# Designing a minibinder against phenylalanine-4-hydroxylase

The surface covered by the binder was a largely helical patch of phenylalanine-4-hydroxylase from Gammaproteobacteria. It mixed small, aromatic and charged side chains, and was bordered by a loop bearing a tyrosine and an isoleucine.

Target sequence: MLTNPSFAEFTATYGRLGLNATPKERVYLARLYWMTVEFGLVDTAEGRRIYGGGIISSPKETLHALSDTPLHAPFDPMDALRTPYRIDILQPLYYVLDSLETLHELSERDIMGMVHEAMELGLFEPRFPPKPKPTEAASA

The starting minibinder had 87 residues and met this surface with its third and fourth helices and the loop between them.

Starting sequence: QSVEELRKLRDEAKDIMNNGGDPKKATKFLKRVKKILSRRRSSFKKSDLLNFVRFLFRPFQPLIDEGDDDPDGREVSRLIFKLMALV

Predicted structure:
């Protein structure tokens, strides 16, 4: 697990990227953050472990994340940047790190270059139903 | 004391988002948080601030998600990343 000083440095670095980003780029930065810092898992010699803050803070999410119900995929930053998500549901997919060192290495890479490439490639299909539109799409 | 203050701010953030998630109320709240941290950062433990900012990101996520065309959503997004950079 990252120490508080390392995590503070990563958080500040990520904040600076977002300040200099366009609004669209910040949506992609938030997506990558979601798939790692908030909802990430890591495989260790002792088994699969939770490090995502959004998972740890929620008993329902904790049980769900380690169950067989959601998809578990190897972490790839381009895949994570292209994965649509919805905040109001239990997550249908979690990315799994081989090591927390992967996050440190990611913080040193050209994250904005990856964001631009993900914007060009577009999003994957959602693994969740769309949020219903209560009035605007209703037929008489 | 200072932990309790951060706890009250966390509760306020939850209340804003549980009661309609008005981007203007979120912006006003986040500007106040920024002022508090700018004036009084040293009165808080670093680990408490990190946890606080992580907590703030998640409840405001809906305003960030769909906010690239919404000026109020863009401002919420900007303020969240500003707070992350301050920690």
């Amino acid at each position: 697990m990252l120490t508080n000083p390392s995590f503070a440095e990563f958080t500040a670095t990520y904040g600076r990227l977002g300040l200099n980003a366009t609004p669209k780029e910040r949506v992609y930065l938030a997506r990558l953050y979601w798939m790692t810092v908030e909802f990430g898992l890591v495989d260790t010699a002792e088994g699969r472990r939770i490090y995502g803050g959004g998972i740890i803070s929620s008993p329902k999410e904790t049980l769900h994340a380690l169950s067989d119900t959601p998809l578990h995929a190897p972490f790839d930053p381009m895949d994570a940047l292209r994965t649509p998500y919805r905040i109001d549901i239990l997550q249908p997919l979690y990315y799994v790190l081989d090591s927390l060192e992967t996050l440190h290495e990611l913080s040193e890479r050209d994250i904005m270059g990856m964001v631009h490439e993900a914007m060009e490639l577009g999003l994957f299909e959602p693994r969740f139903p769309p949020k219903p539109k209560p009035t605007e799409a209703a037929s008489a | 004391q200072s932990v309790e203050e951060l706890r009250k701010l966390r509760d306020e953030a939850k209340d804003i988002m549980n009661n309609g998630g008005d981007p203007k109320k979120a912006t006003k709240f986040l500007k106040r948080v920024k002022k508090i941290l700018s004036r009084r950062r040293s009165s808080f433990k670093k680990s408490d601030l990190l946890n606080f900012v992580r907590f703030l990101f998640r409840p405001f996520q809906p305003l960030i998600d769909e906010g690239d065309d919404d000026p109020d959503g863009r401002e919420v997004s900007r303020l969240i990343f500003k707070l992350m950079a301050l920690v």

All structures and outcomes here were predicted rather than measured, and real binding may differ. Each variant carried replacements in the binder and was compared with the working design, the best one up to that point.

## 1. p.Gln61Glu

In the binder's loop, Gln61 lay against target Trp34, Tyr85 and Ile87 and hydrogen-bonded to the tyrosine. Glutamate was predicted to be neutral and was not adopted. Similar in shape, it preserved those contacts, suggesting that a negative charge was tolerable here.

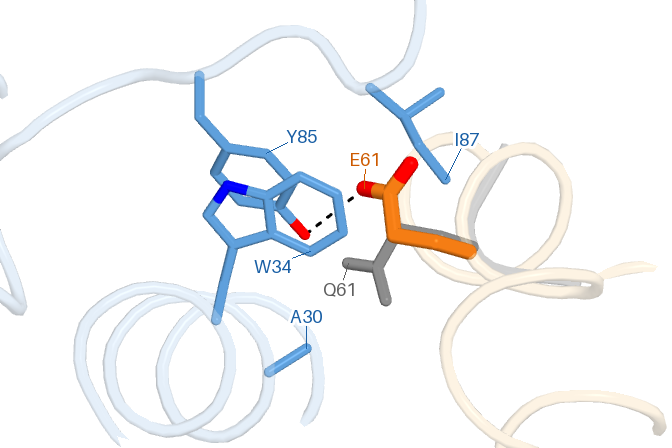
The p.Gln61Glu site, with the old side chain gray, the new one orange, and target Ala30, Trp34, Tyr85 and Ile87 blue. Only one of the repeated predictions is pictured each time, with dashes for its possible hydrogen bonds; the text goes by what most predictions agree on, which may be fewer bonds.

## 2. p.Lys46Arg, p.Leu50Asp and p.Gln61Met

On binder helix 3, Lys46 grazed target Ala8 and Leu50 rested on target Ala8 and Thr11; the loop's Gln61 bonded to target Tyr85. The combination came out level in the prediction and was set aside. Arg46 found no stable partner, Asp50 only skimmed target Ala8, and Met61 met target Ala30, Trp34 and Tyr85 without the hydrogen bond.

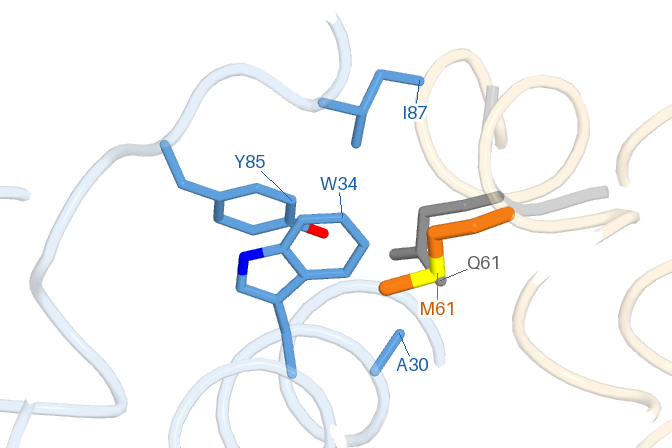
The p.Gln61Met replacement beside target Ala30, Trp34, Tyr85 and Ile87.

## 3. p.Arg58Gln

Binder Arg58, on helix 3, leaned on target Gly54. Glutamine made no appreciable difference in silico, so arginine stayed. The shorter, uncharged side chain brushed target Glu38, Phe39, Gly53, Gly54 and Ser57.

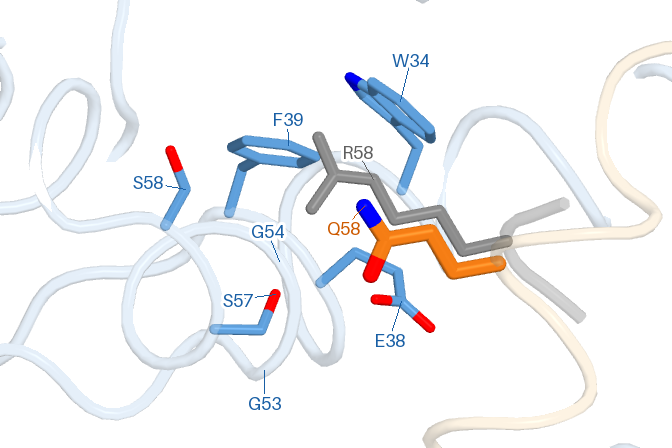
The p.Arg58Gln replacement near target Glu38, Phe39, Gly53, Gly54 and Ser57.

## 4. p.Arg54Gln

One turn earlier, binder Arg54 sat against target Val37 and hydrogen-bonded to its backbone. Glutamine was predicted to be beneficial and entered the working design. It kept both interactions, while binder Phe57 gained contact with target Glu38. A compact amide may have suited this spot better than a long, charged side chain.

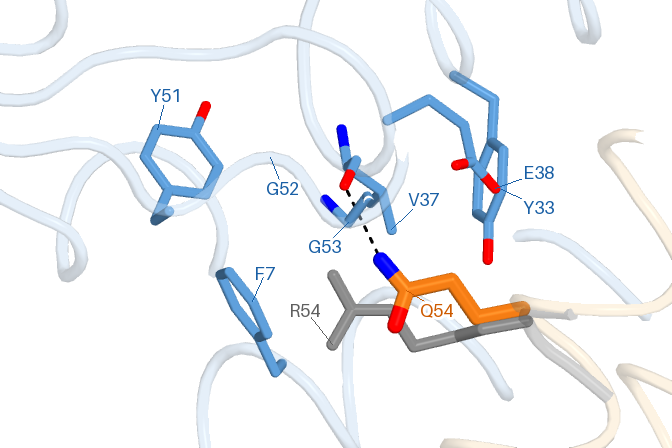
The p.Arg54Gln replacement among target Tyr33, Val37 and Glu38.

## 5. p.Phe81Asp

On helix 4, binder Phe81 nestled among target Tyr14, Gly15, Gly18, Arg26 and Leu29. Aspartate was predicted to be strongly deleterious and was rejected. The binder could no longer be placed reliably. Glycines leave room on a helix surface for a large ring, and a small carboxylate probably failed to fill that space while being costly to bury.

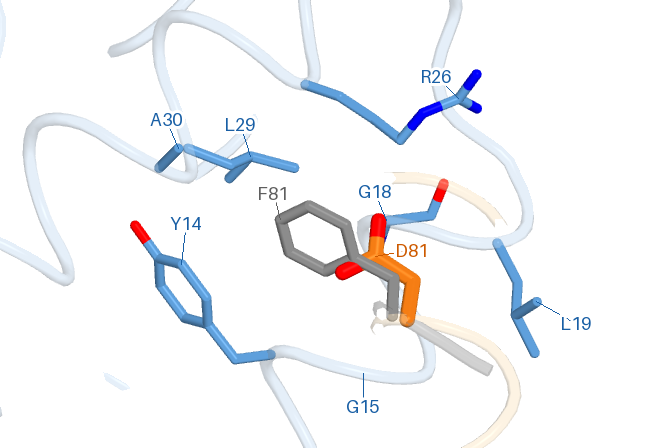
The p.Phe81Asp variant laid onto the earlier design's pose, with target Tyr14, Gly15, Gly18, Arg26 and Leu29.

## 6. p.Phe81Gln

The same binder ring, lying over target Gly15 and Gly18, was exchanged for glutamine. This variant came out far behind in the prediction and was discarded. Its position on the target was also uncertain, so negative charge alone could not explain the sensitivity of this site.

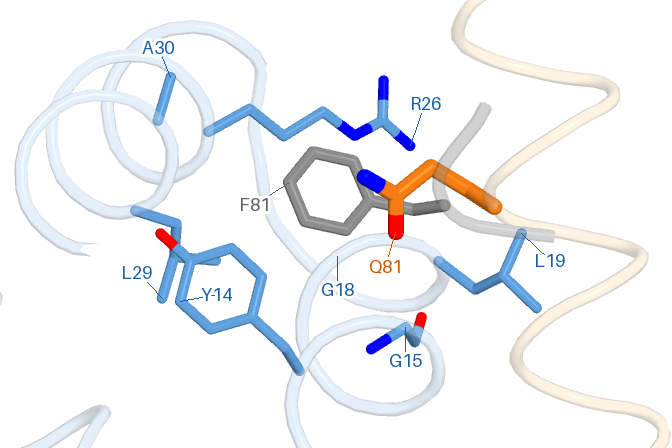
The p.Phe81Gln replacement with target Tyr14, Gly18, Arg26 and Leu29.

## 7. p.Arg74Ser

Binder Arg74, on helix 4, touched target Pro23 and made a backbone hydrogen bond to target Arg26. Serine was predicted to be harmless, though it was not carried forward. It retained both contacts and added a hydrogen bond to that arginine. Elsewhere, binder Gln54 gained a bond to target Thr11 but lost its packing against target Val37.

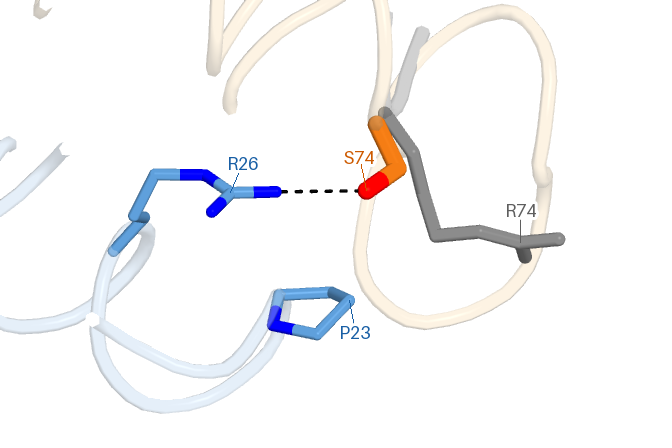
The p.Arg74Ser replacement beside target Pro23 and Arg26.

## 8. p.Phe81Met

Methionine took the place of binder Phe81 in the hollow bounded by target Tyr14, Arg26 and Leu29. It underperformed severely in silico, and phenylalanine remained. No dependable arrangement of the complex emerged. Hydrophobicity was apparently insufficient, pointing to a need for the ring's flat, rigid bulk.

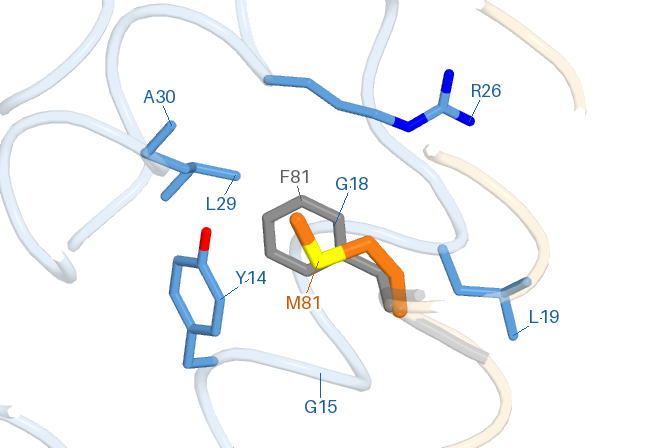
The p.Phe81Met replacement with target Tyr14, Gly15, Arg26 and Leu29.

## 9. p.Lys46Arg

Binder Lys46, which only just reached target Ala8, was now replaced alone. Arginine came out ahead in the prediction and joined the working design. It lay against target Ala8 and Glu9 and formed a salt bridge with the latter, although binder Asp65 and Asp68 lost contacts with target Tyr85 and Lys24. Arginine's longer reach plausibly allowed the bridge. That bridge had been absent in variant 2, so it may have depended on the surrounding residues.

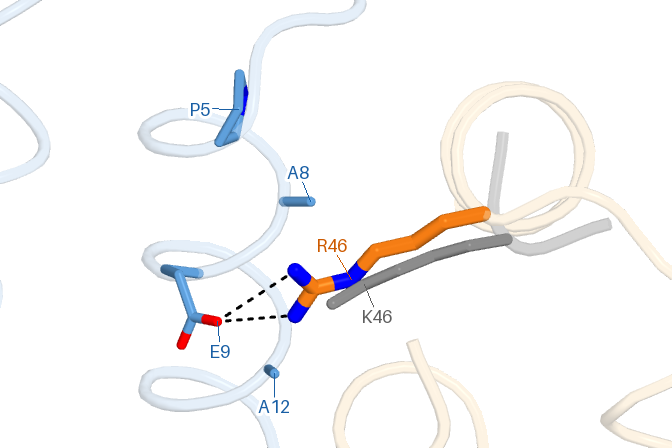
The p.Lys46Arg replacement facing target Pro5, Ala8, Glu9 and Ala12.

## 10. p.Gln54Arg

Binder Gln54, resting on target Val37, reverted to arginine. The reversal was predicted to be harmful, and glutamine was kept. Arginine touched target Leu2 and Val37 and bonded to the backbone of target Tyr51, but binder Arg58 lost a salt bridge it had by then formed with target Glu38. Arginines one turn apart may have crowded or repelled each other, consistent with variant 4.

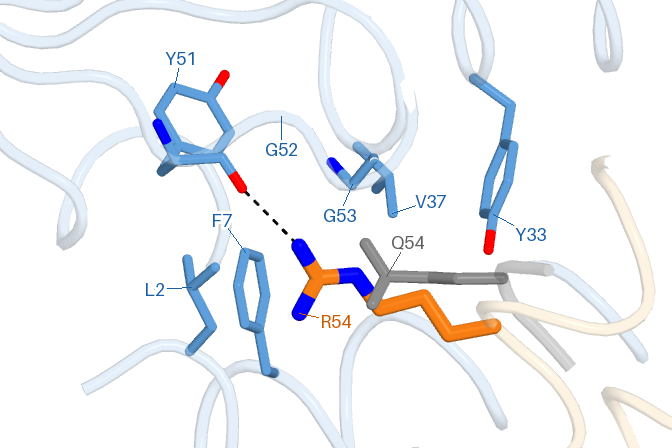
The p.Gln54Arg replacement among target Leu2, Val37 and Tyr51.

## 11. p.Ile64Pro

In the binder's loop, Ile64 made glancing contact with target Val27 and Ala30. Proline outperformed it in silico and was carried forward. It settled against target Val27, while binder Pro62 lost contact with target Ile87. Because proline restricts the backbone, it may have steadied a loop shape that fitted the target.

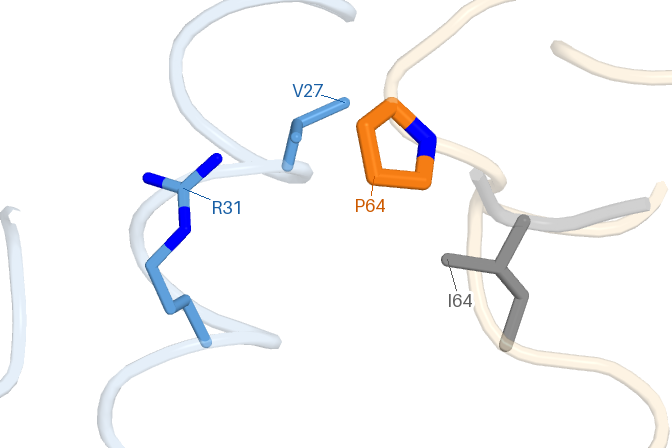
The p.Ile64Pro replacement near target Val27 and Arg31, with the old binder laid onto the new pose.

## 12. p.Arg78Gln, p.Phe81Gln and p.Lys82Phe

Along binder helix 4, Arg78 contacted target Arg26, Phe81 occupied its hollow, and Lys82 lay on target Leu19. Together the replacements were predicted to be highly deleterious and were dropped. The complex could not be modelled with confidence. Losing the ring was probably sufficient, given variant 6, which left the effects of the other replacements unknown.

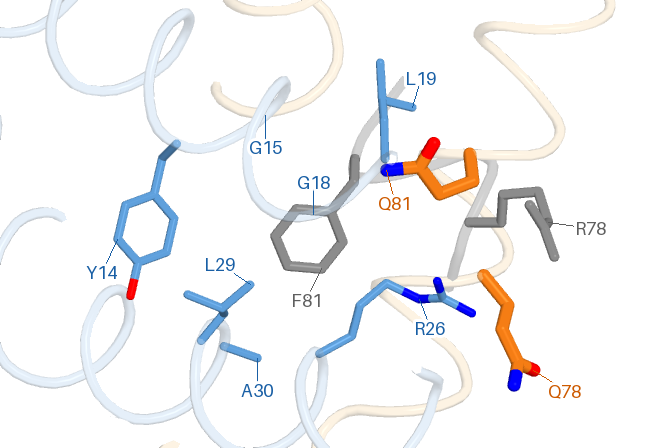
The p.Phe81Gln and p.Arg78Gln replacements laid onto the earlier design's pose, near target Tyr14, Leu19, Arg26 and Leu29.

## 13. p.Phe57Leu, p.Arg74Ser and p.Arg78Thr

Binder Phe57, on helix 3, pressed against target Ala30, Tyr33 and Glu38; binder Arg74 and Arg78 met target Pro23 and Arg26, respectively. The prediction put this variant far behind, and it was abandoned. Leu57 lost target Ala30, while Ser74 grazed target Arg26 and Thr78 hydrogen-bonded to it. Binder Arg58 also lost its salt bridge. Serine alone had been harmless earlier, making the missing ring a plausible but unisolated cause.

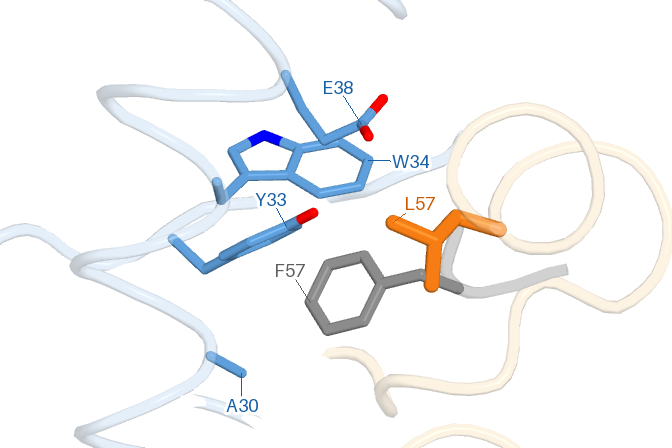
The p.Phe57Leu replacement against target Ala30, Tyr33, Trp34 and Glu38.

## 14. p.Phe57His

Here the only change was to binder Phe57, which spanned target Ala30, Tyr33 and Glu38. Histidine underperformed by a wide margin in silico and was not kept. It held on to target Tyr33 alone, and binder Pro64 took over from Gln61 in lying against target Tyr85. A smaller, more polar ring seemingly could not cover this patch.

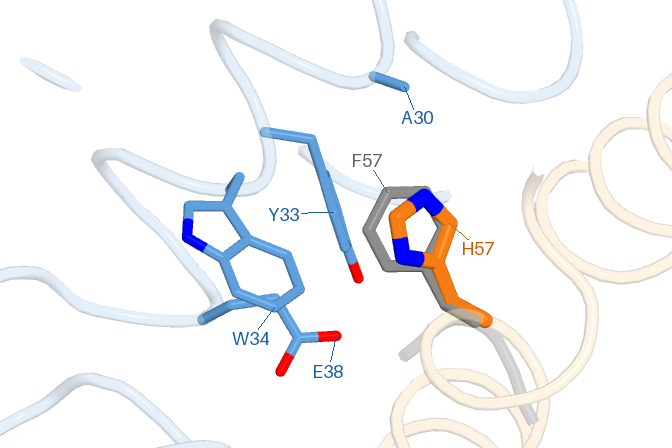
The p.Phe57His replacement beside target Ala30, Tyr33, Trp34 and Glu38.

## 15. p.Arg46Tyr, p.Phe57Leu and p.Pro64Leu

In the binder, Arg46 paired with target Glu9, Phe57 covered the patch around target Tyr33, and Pro64 sat on target Val27. This set was predicted to be very harmful, leaving the working design unchanged. Tyr46 kept target Ala8 without the salt bridge, Leu57 kept only target Tyr33, and Leu64 scarcely reached target Val27. With contacts diminished at every site, no single replacement could be blamed.

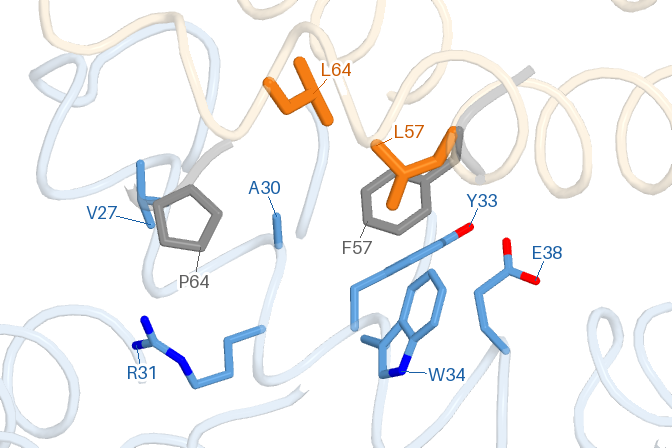
The p.Phe57Leu and p.Pro64Leu replacements with target Val27, Ala30, Tyr33 and Glu38.

## 16. p.Leu50Asn

Binder Leu50 lay across target Phe7, Ala8 and Thr11. Asparagine performed about equally in silico and was not retained. It touched target Ala8 and hydrogen-bonded to target Thr11, while binder Glu66 gained a salt bridge with target Lys131. Polar interactions may have offset the lost hydrophobic contact.

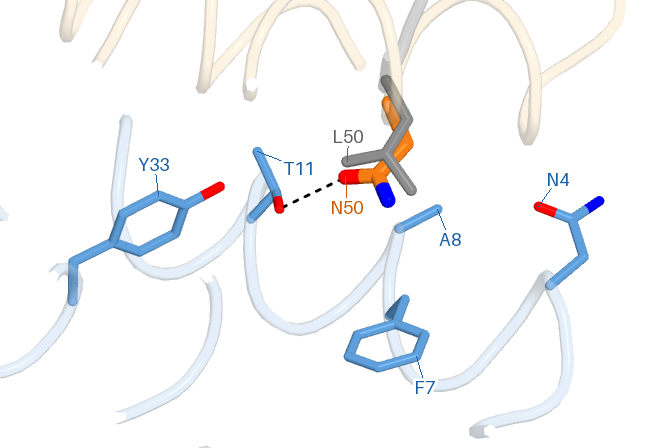
The p.Leu50Asn replacement near target Phe7, Ala8 and Thr11.

## 17. p.Ser47Glu, p.Gly67Ala and p.Arg74Ile

Binder Ser47, on helix 3, brushed target Asn4; the loop's Gly67 had no lasting target partner; and Arg74 touched target Pro23. The trio was predicted to be helpful and was taken into the working design. Ile74 still met target Pro23, while Glu47 and Ala67 made no consistent target contact. The contacts did not explain the gain, and no replacement could be credited individually.

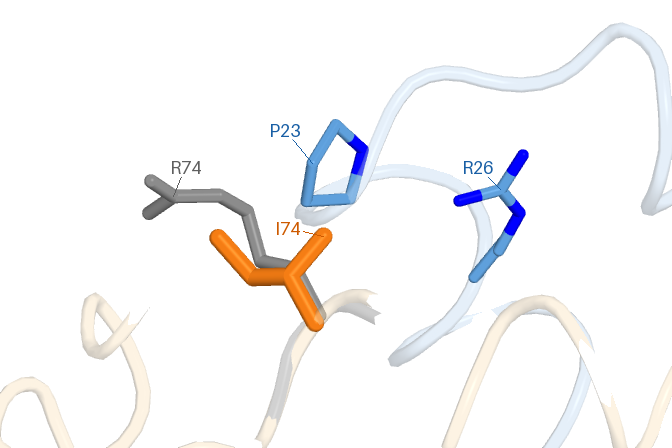
The p.Arg74Ile replacement next to target Pro23 and Arg26.

## 18. p.Val53Ala

Binder Val53, on helix 3, had no persistent contact with the target. Alanine came out behind in the prediction, so valine stayed. Alanine likewise lacked a partner, but contacts shifted elsewhere: binder Phe57 and Phe81 gained target Trp34 and Ala30, while binder Pro62 and Leu63 lost target Arg26 and Ile87. Valine may have supported the binder's own fold.

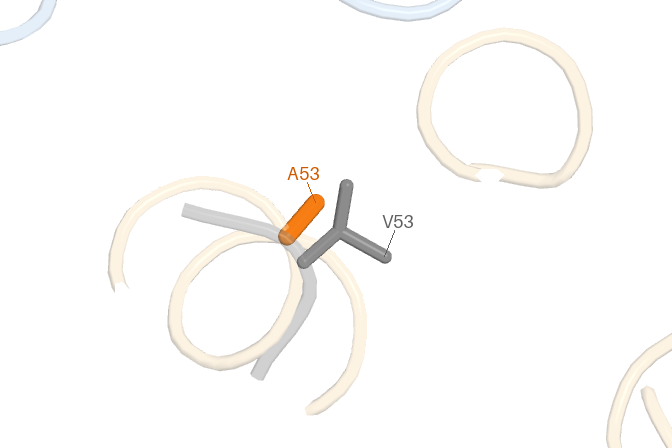
The p.Val53Ala replacement, with no target residue close enough to be drawn.

## 19. p.Leu63Gly

Binder Leu63 extended from the loop to target Ile87. Glycine was predicted to be neutral and was not adopted. That contact vanished, as did those of binder Pro62 with target Arg26, Val27 and Ala30. New packing, including binder Pro64 against target Arg86 and binder Arg58 against target Phe39, perhaps compensated.

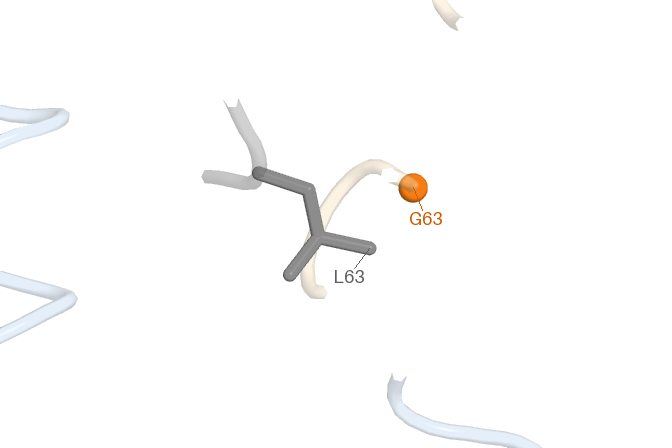
The p.Leu63Gly replacement, with the old binder laid onto the new pose and no target residue near enough to draw.

## The resulting design and what the predictions favored

Variant 17 was the best overall and far outperformed the starting design in silico. It carried p.Lys46Arg, p.Ser47Glu, p.Arg54Gln, p.Ile64Pro, p.Gly67Ala and p.Arg74Ile.

Final sequence: QSVEELRKLRDEAKDIMNNGGDPKKATKFLKRVKKILSRRRSSFKREDLLNFVQFLFRPFQPLPDEADDDPDGIEVSRLIFKLMALV

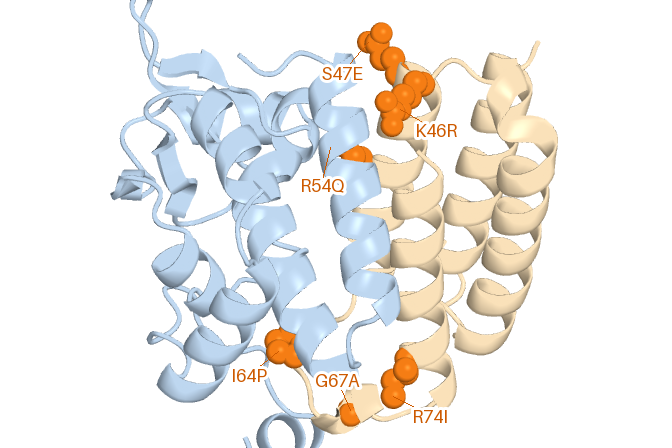
The whole final complex, with the target pale blue, the binder pale orange, and side chains that differ from the start as orange spheres.

Above all, the predictions favored large, nonpolar rings at binder positions 57 and 81. Phe57 covered target Ala30, Tyr33 and Glu38, and Phe81 filled the space over target Gly15 and Gly18. Every variant lacking either ring fell far behind, even with a hydrophobic substitute.

Around these anchors, they favored arginine at binder position 46 to pair with target Glu9, glutamine at 54, and proline at 64 against target Val27. Binder Arg58 ended in a salt bridge with target Glu38 and hydrogen bonds to target Gly53 and Ser57, although glutamine there had been neutral before that network appeared. Binder positions 50, 61, 63 and 74 were more tolerant, and Glu47, Ala67 and Ile74 were supported only as a group.

For predicted binding, the changes to avoid were smaller, polar or flexible substitutes for either phenylalanine, a return to arginine at binder position 54, and trimming binder Val53 to alanine, even though it made no steady contact with the target.